# A minibinder against a pyridoxamine 5'-phosphate oxidase family protein

A phenylalanine projected from a helix at the binding site, with charged side chains, loops and a strand nearby. The target was a pyridoxamine 5'-phosphate oxidase family protein from Chitinophagales, possibly a single domain of it, and the binder had 64 residues. All structures and binding effects described here came from computation, and none from measurement.

Target sequence: MSIKQLSDISKAMRNLDICMLTTVTNNGMLISRPMSNNRDVEYDGNSYFFTTDDTDMFKNLFENSAVNLTYIDAEQQLYISVTGKAKLIQNKTKLESHWVDELKQWYPEGINQRGIAMIHVKASRIKYWDKMEEGEIKKSLLSGKN

Starting binder: MKIEMTPKKQRKYDTAVEYYTENYPEDAEKYQTAEKQLEFSKELAEKGGEIQKRIYRYVAEAFQ

Computed backbone of the complex, before any changes:
């Protein structure tokens, strides 16, 4: 079935462990790195990633919140490009609400880990290529009511 | 303090406000103005880690 709505995007994303997150450097270039995808959550236009505030990614996003997330399922010939803006979260209450125990392998002290942070990417555009078909999920379908 | 806000300085100011709004919503009164923001960022840098110190330097540069 071709992708037509956000639930189709969510199902596709839940098949993937990794996405690439692209940020803008201080000299205006683009750089990307892999990020773990949370497959346990139905995608609603918001993505949350734990990191630390000493990473180049965090520093870049502090100065320029523009972000792209790229999901690739080569076996399905499915490619998803998410355009969005990032918010940088270090508020402990917000970190707690998104914490999962599997993260302890990366952050042994939990949310008390020095420099722990979270990146909240809110999508504004989602483009996809599904085999020979390409399309876009409109922003009206990304409203956070659902 | 009097500062002239170039586009680059304005972006730095706006960026810091976004960070504080997201992470310190209960302290909103402490960063309502550029002068208050400078003091608040300094206070956080004295108690915090490297990112708070970087933010303070970032904010302070906007007042140069």
């Amino acid at each position: 079935m071709s992708i037509k709505q956000l639930s189709d995007i969510s199902k596709a994303m839940r098949n993937l462990d990794i996405c690439m997150l692209t940020t803008v450097t201080n000299n205006g270039m683009l750089i990307s790195r892999p990020m773990s995808n949370n497959r346990d959550v139905e995608y609603d236009g918001n993505s949350y990633f734990f990191t630390t505030d000493d990473t180049d990614m965090f520093k870049n996003l502090f100065e320029n919140s523009a972000v792209n997330l790229t999901y690739i399922d080569a076996e399905q010939q499915l490619y998803i490009s998410v355009t969005g803006k990032a918010k940088l979260i270090q508020n402990k209450t917000k970190l707690e609400s998104h914490w999962v125990d599997e993260l302890k392998q990366w952050y042994p002290e939990g949310i008390n880990q020095r420099g722990i942070a979270m990146i909240h990417v809110k999508a504004s555009r989602i483009k996809y290529w599904d085999k020979m078909e390409e399309g876009e999920i409109k922003k009206s379908l990304l409203s956070g009511k659902n | 303090m009097k500062i002239e806000m170039t586009p680059k300085k304005q972006r730095k100011y706006d960026t810091a406000v976004e960070y504080y709004t997201e992470n310190y919503p209960e302290d909103a009164e402490k960063y309502q103005t550029a002068e208050k923001q400078l003091e608040f960022s300094k206070e956080l840098a004295e108690k915090g880690g490297e990112i708070q110190k970087r933010i303070y330097r970032y904010v302070a540069e906007a007042f140069q």

At the start, the binder's first helix laid Thr15 and Tyr19 against that phenylalanine, the target's Phe62, while its Glu22 and Asn23 met the target's stretch from Lys87 to Lys94. The third helix added Ile51, Arg54, Ile55 and Tyr58. Each candidate made swaps in the baseline, the best binder up to that point, and was compared with it.

## Around the target's Phe62

The first candidate, Tyr58Ala, left the predicted affinity essentially unaltered. The tyrosine had rested on the target's Phe62 and Glu63, whereas alanine only grazed Phe62. The binder's Lys8, Thr15 and Ala16 gained contacts, which may have offset the loss. The baseline stayed.

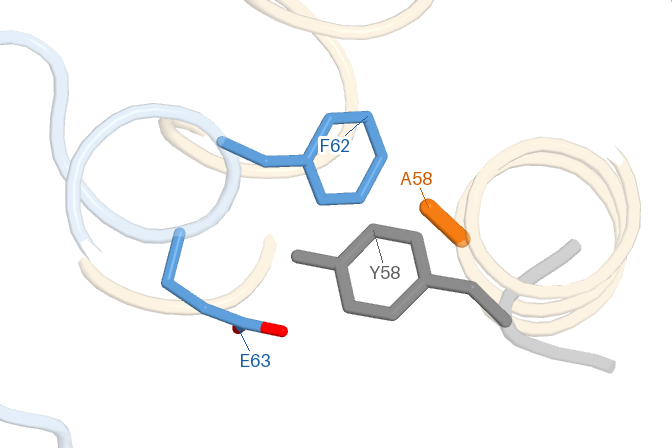
Tyr58Ala beside the target's Phe62 and Glu63, with the old side chain gray, the new one orange and target residues blue. Each close-up shows one of several predicted models, with close polar atoms joined by dashes; the description keeps to bonds found in a majority of the models.

Thr15Ser, Ile51Arg and Gln52Lys together appeared highly beneficial to predicted binding and became the baseline. The pose shifted. Where threonine had leaned on the target's Phe62, the smaller serine hydrogen-bonded to the backbone of Leu61, Phe62, Asn64 and Ser65. Position 51 moved from the target's Asp53 and Phe58 to Gln90, and Lys52 made no lasting contact. The binder's Lys8 and Lys12 also reached the target's Asn26. Serine's fit at the helix end was a plausible cause, but no swap was isolated.

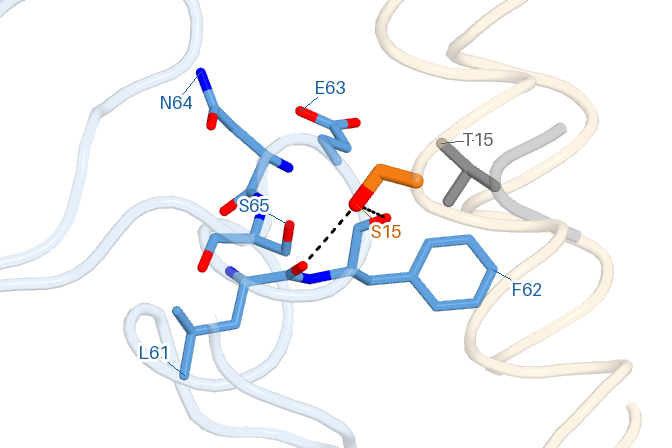
Thr15Ser with the target's Leu61, Phe62, Glu63, Asn64 and Ser65.

## The charged flanks and the aromatic center

With Glu22Met and Arg54Lys, the complex was predicted to form far less readily, and no reliable pose emerged. Glu22 had formed a salt bridge with the target's Lys94, and Arg54 another with its Asp53. Methionine removed one charge and lysine shortened the other's reach, so either could have mattered.

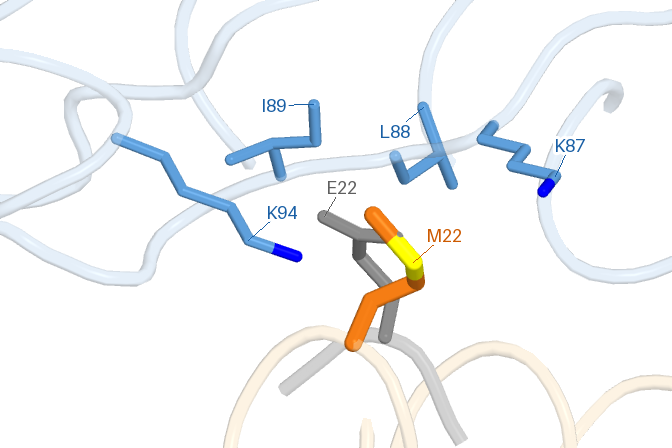
Glu22Met with the target's Lys87, Leu88, Ile89 and Lys94.

Predicted affinity for Glu18Gly with Tyr19Asp was severely compromised, and the binder could not be placed with confidence. Glu18 had hydrogen-bonded to the target's Ser65, while Tyr19 had covered Phe62 and Leu88 and hydrogen-bonded to Gln90. Aspartate would put a charge on that nonpolar patch, and glycine tends to loosen helices.

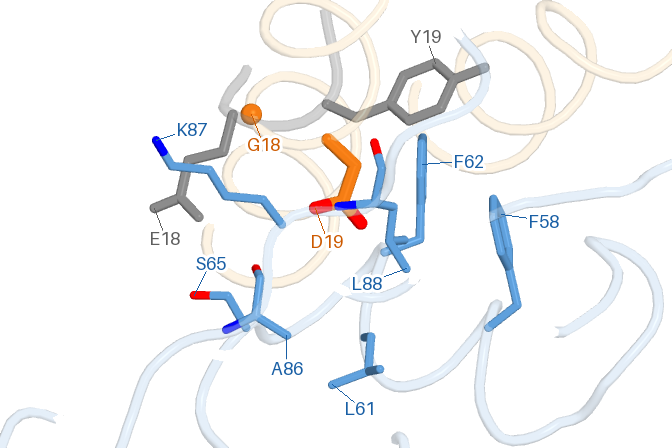
Tyr19Asp and Glu18Gly near the target's Phe62, Ser65 and Leu88.

Arg11Gly, Glu22Arg and Val59Asp appeared very detrimental to predicted binding, leaving the pose uncertain. Arg11 had hardly met the target, but Glu22 had paired with its Lys94 and Val59 had rested on its Phe62. A positive charge facing lysine and an acid against an aromatic ring were both likely liabilities.

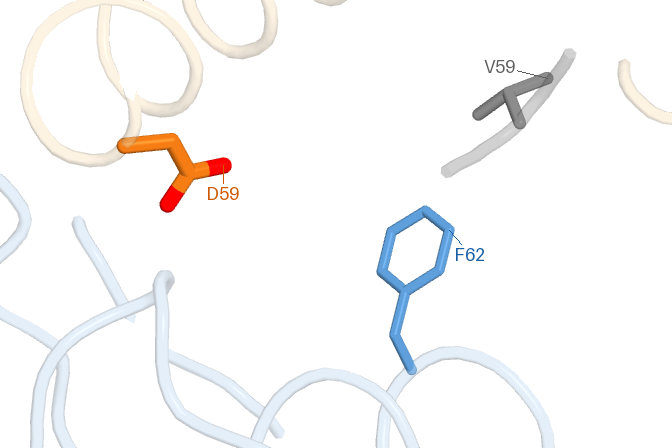
Val59Asp beside the target's Phe62.

After Glu22Tyr alone, the complex was expected to form much less readily. Tyrosine lay against the target's Lys87, Ile89 and Lys94 and even hydrogen-bonded to Lys94, but the salt bridge was gone. Extra surface apparently could not replace the negative charge.

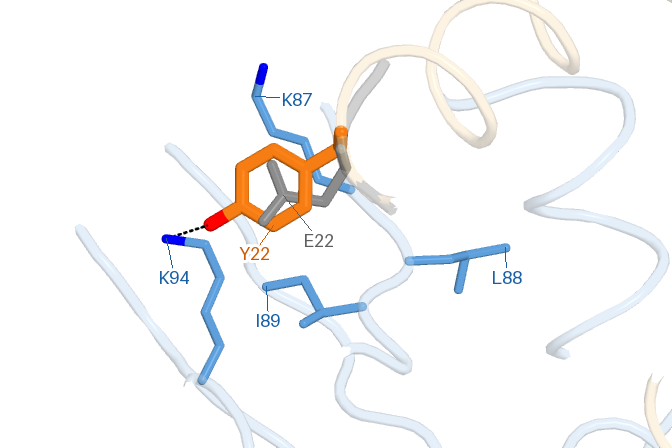
Glu22Tyr with the target's Lys87, Leu88, Ile89 and Lys94.

For Lys8Arg, Arg51Lys and Glu61Gln, modelled affinity fell sharply and no dependable pose was found. Lys8 had hydrogen-bonded to the backbone of the target's Asn26, Arg51 had touched Gln90, and Glu61 had paired with Lys59. Only Glu61Gln removed a charge, making it a suspect, though the effects could not be separated.

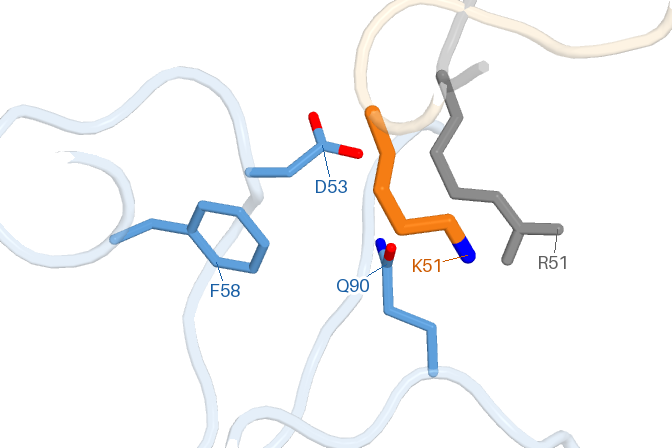
Arg51Lys near the target's Asp53, Phe58 and Gln90.

## The first helix and positions away from the target

Ala16Gln with Glu18Ile appeared beneficial to predicted binding, and both swaps entered the baseline. Gln16 kept alanine's contact with the target's Phe62 and added a hydrogen bond between their backbones. Ile18 gave up glutamate's bond to the target's Ser65 and settled against Lys87, whose long hydrocarbon stem can suit a nonpolar partner. Either swap might have supplied the gain.

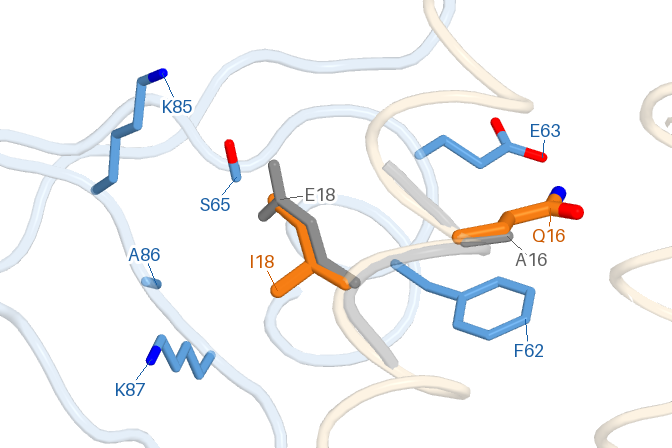
Glu18Ile and Ala16Gln near the target's Phe62, Ser65 and Lys87.

With Ser41Ala, the complex was predicted to form about as readily as before. Neither side chain at this second-helix position made lasting contact with the target, and the swap was not kept.

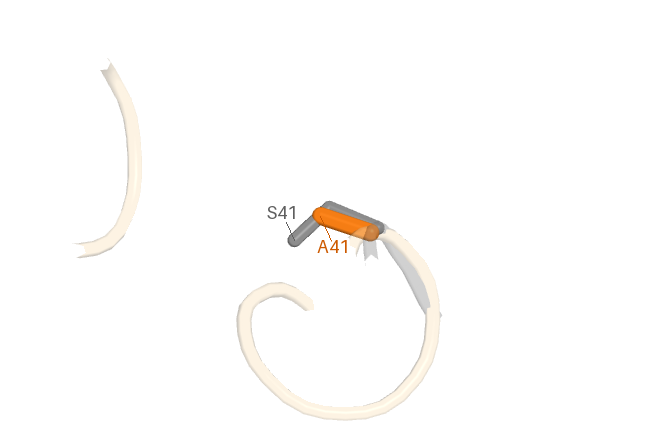
Ser41Ala, with no target residue close enough to be drawn.

Predicted affinity for Lys12Glu, Ile18Val and Glu50Lys was heavily compromised. Lys12 had hydrogen-bonded to the target's Asn26 and formed a salt bridge with Glu63; glutamate lost both and brought like charges together. Val18 still touched the target's Lys87, and position 50 still only brushed Arg114, so the reversal at position 12 was the likeliest cause.

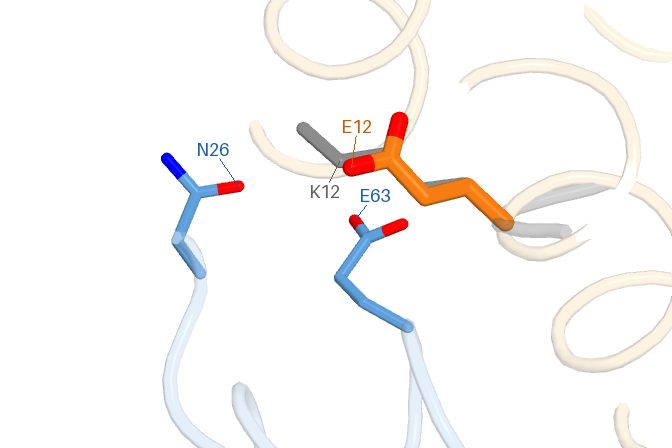
Lys12Glu with the target's Asn26 and Glu63.

Glu22Asp with Glu50Tyr appeared strongly detrimental to modelled binding. Tyr50 gained contact with the target's Arg114, but the shorter Asp22 lost the packing on Ile89 and the salt bridge to Lys94. This suggested that position 22 needed reach as well as charge, although Tyr50 may have contributed.

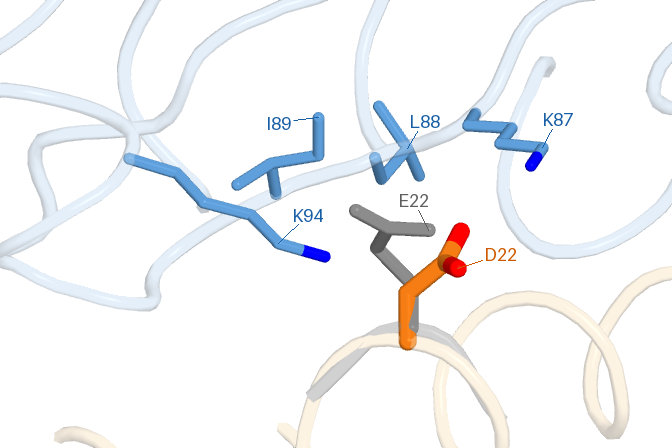
Glu22Asp with the target's Lys87, Leu88, Ile89 and Lys94.

## The third helix and the target's Leu88 to Asn91

Given Tyr19Pro, Arg54Ile and Tyr58Phe, the complex was expected to form far less readily, and no credible pose remained. Proline removed the ring lying on the target's Phe62 and Leu88 and probably disturbed the helix. Isoleucine could not reproduce Arg54's salt bridge to the target's Asp53, and phenylalanine lacked the hydroxyl for Tyr58's bond to that residue's backbone.

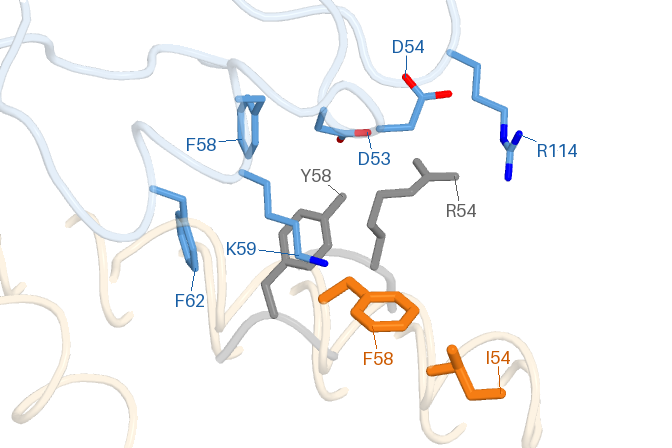
Tyr58Phe and Arg54Ile near the target's Asp53, Asp54, Phe58, Lys59 and Phe62.

Computed affinity for Asn23Glu, Arg54Tyr and Ala62Arg dropped steeply, with no trustworthy pose. Asn23 had hydrogen-bonded to the target's backbone at Leu88, Gln90 and Asn91, an arrangement a longer acid seemed unlikely to keep. Tyr54 gave up the charge facing the target's Asp53, and Arg62 added bulk where alanine had just skimmed Glu63.

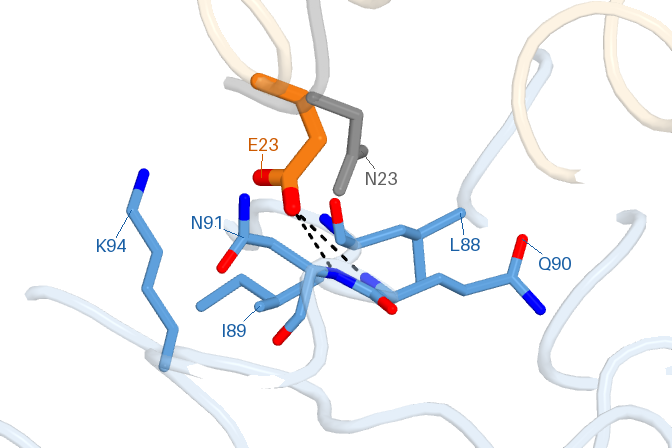
Asn23Glu with the target's Leu88, Ile89, Gln90 and Asn91.

Tyr58Arg appeared very detrimental to predicted binding. Arginine kept the hydrogen bond to the backbone of the target's Asp53, but lost contact with Phe58 and set a positive charge near Lys59. The binder's Arg54 also lost its packing on the target's Asp53 and Asp54. Since alanine had been tolerated in the starting pose, the penalty might have reflected the added charge, or a greater reliance on the ring after the pose shifted.

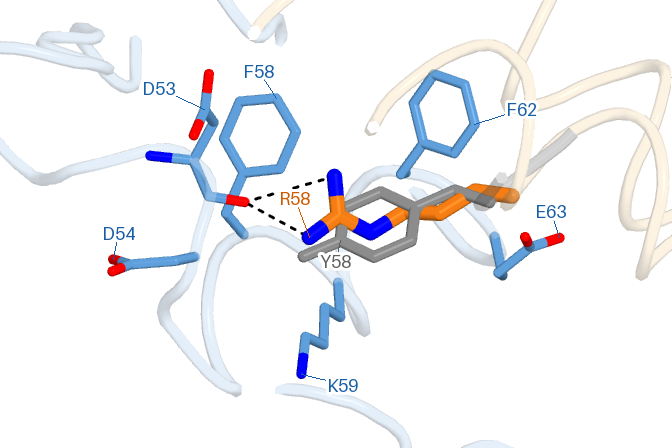
Tyr58Arg near the target's Asp53, Phe58, Lys59 and Phe62.

With Arg51Phe, the modelled complex formed about as readily, and the baseline stood. Arginine had sat near the like charge of the target's Lys92; phenylalanine only grazed Asp53 and Gly115, while the binder's Glu50 gained a salt bridge to the target's Arg114. Arginine thus seemed dispensable here.

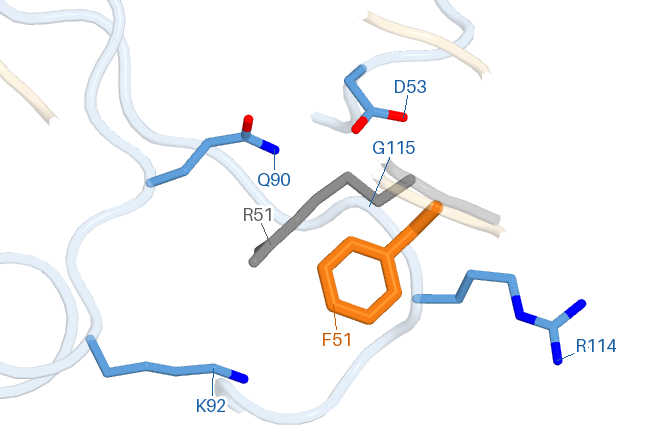
Arg51Phe near the target's Asp53, Lys92, Arg114 and Gly115.

Predicted affinity for Asn23Asp was severely compromised, and the binder had no well-defined pose. Aspartate matches asparagine in size, but carries a charge and cannot donate hydrogen bonds from its side chain. The target's backbone at Leu88, Gln90 and Asn91 probably required the amide's donor.

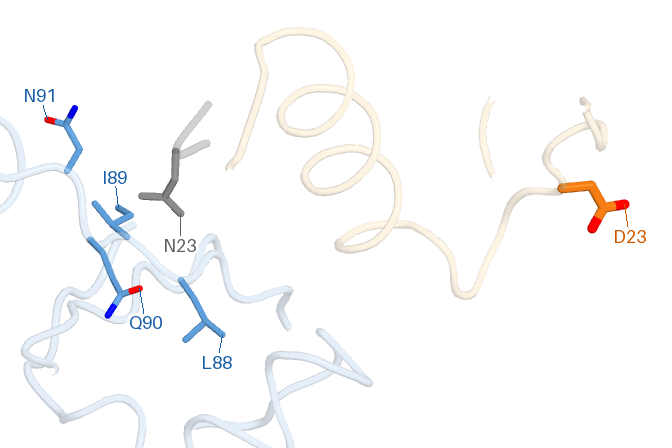
Asn23Asp with the target's Leu88, Ile89, Gln90 and Asn91.

## The second helix and the target's Leu61 to Ser65

Gln37Leu appeared beneficial to predicted binding and joined the baseline. Neither residue touched the target consistently, so the contacts did not explain the gain. Leucine may have steadied the binder's own fold.

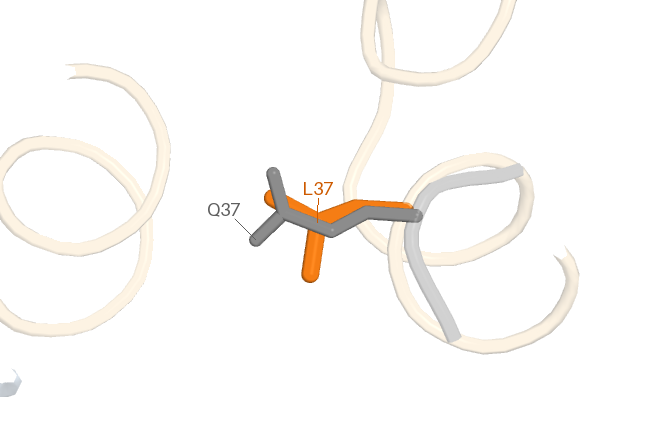
Gln37Leu, with no target residue near enough to be drawn.

After Ser15Met, the complex was predicted to form less readily, and serine stayed. Methionine lay against the target's Glu63, Asn64 and Ser65 but made none of serine's backbone hydrogen bonds. The binder's Lys8 and Lys12 also lost their bonds to the target's Asn26, and Gln16 its bond to Phe62. Despite small gains at the binder's Glu22 and Asn23, a bulky side chain without a hydroxyl seemed to fit poorly.

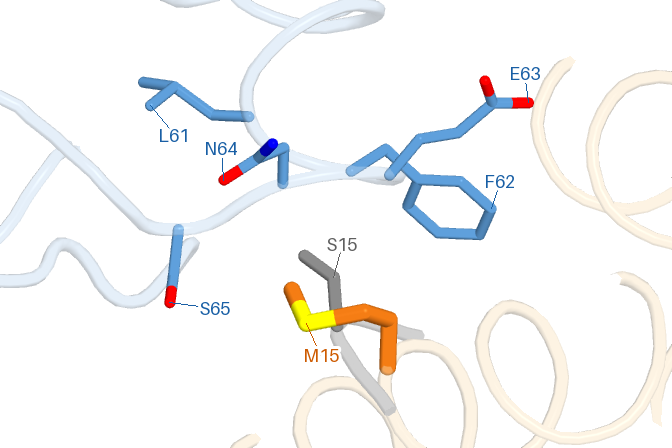
Ser15Met with the target's Leu61, Phe62, Glu63, Asn64 and Ser65.

## The resulting binder

The best design carried Thr15Ser, Ala16Gln, Glu18Ile, Gln37Leu, Ile51Arg and Gln52Lys. It was predicted to bind far better than the start, with a confidently modelled interface.

Final binder: MKIEMTPKKQRKYDSQVIYYTENYPEDAEKYQTAEKLLEFSKELAEKGGERKKRIYRYVAEAFQ

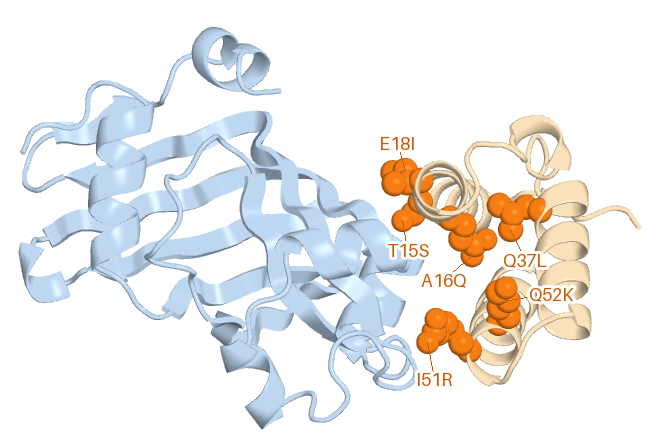
The whole final complex, with the target pale blue, the binder pale orange and side chains that differ from the start as orange spheres.

## What the target wanted

The predictions favored largely nonpolar cover for the target's Phe62, supplied by the binder's Tyr19, Tyr20, Ile55, Tyr58 and Val59, with Gln16 alongside. They also favored compact polar side chains against the target's backbone: serine at binder position 15 for Leu61 to Ser65, and asparagine at 23 for Leu88 to Asn91.

Around this center, the favored charges complemented the target's: Glu22 for its Lys94, Lys12 for its Glu63, Arg54 for its Asp53 and Glu61 for its Lys59. Only Glu22 was tested alone, so the other pairings were less certain. Binder positions 41 and 51 tolerated the single swaps tried, and leucine was favored at 37, away from the interface.

The clearest things to avoid were methionine at 15, tyrosine in place of Glu22, aspartate at 23 and arginine at 58. Combined swaps also argued against shortening Glu22, reversing the paired charges, putting acids against the target's Phe62, or placing glycine or proline in the first helix.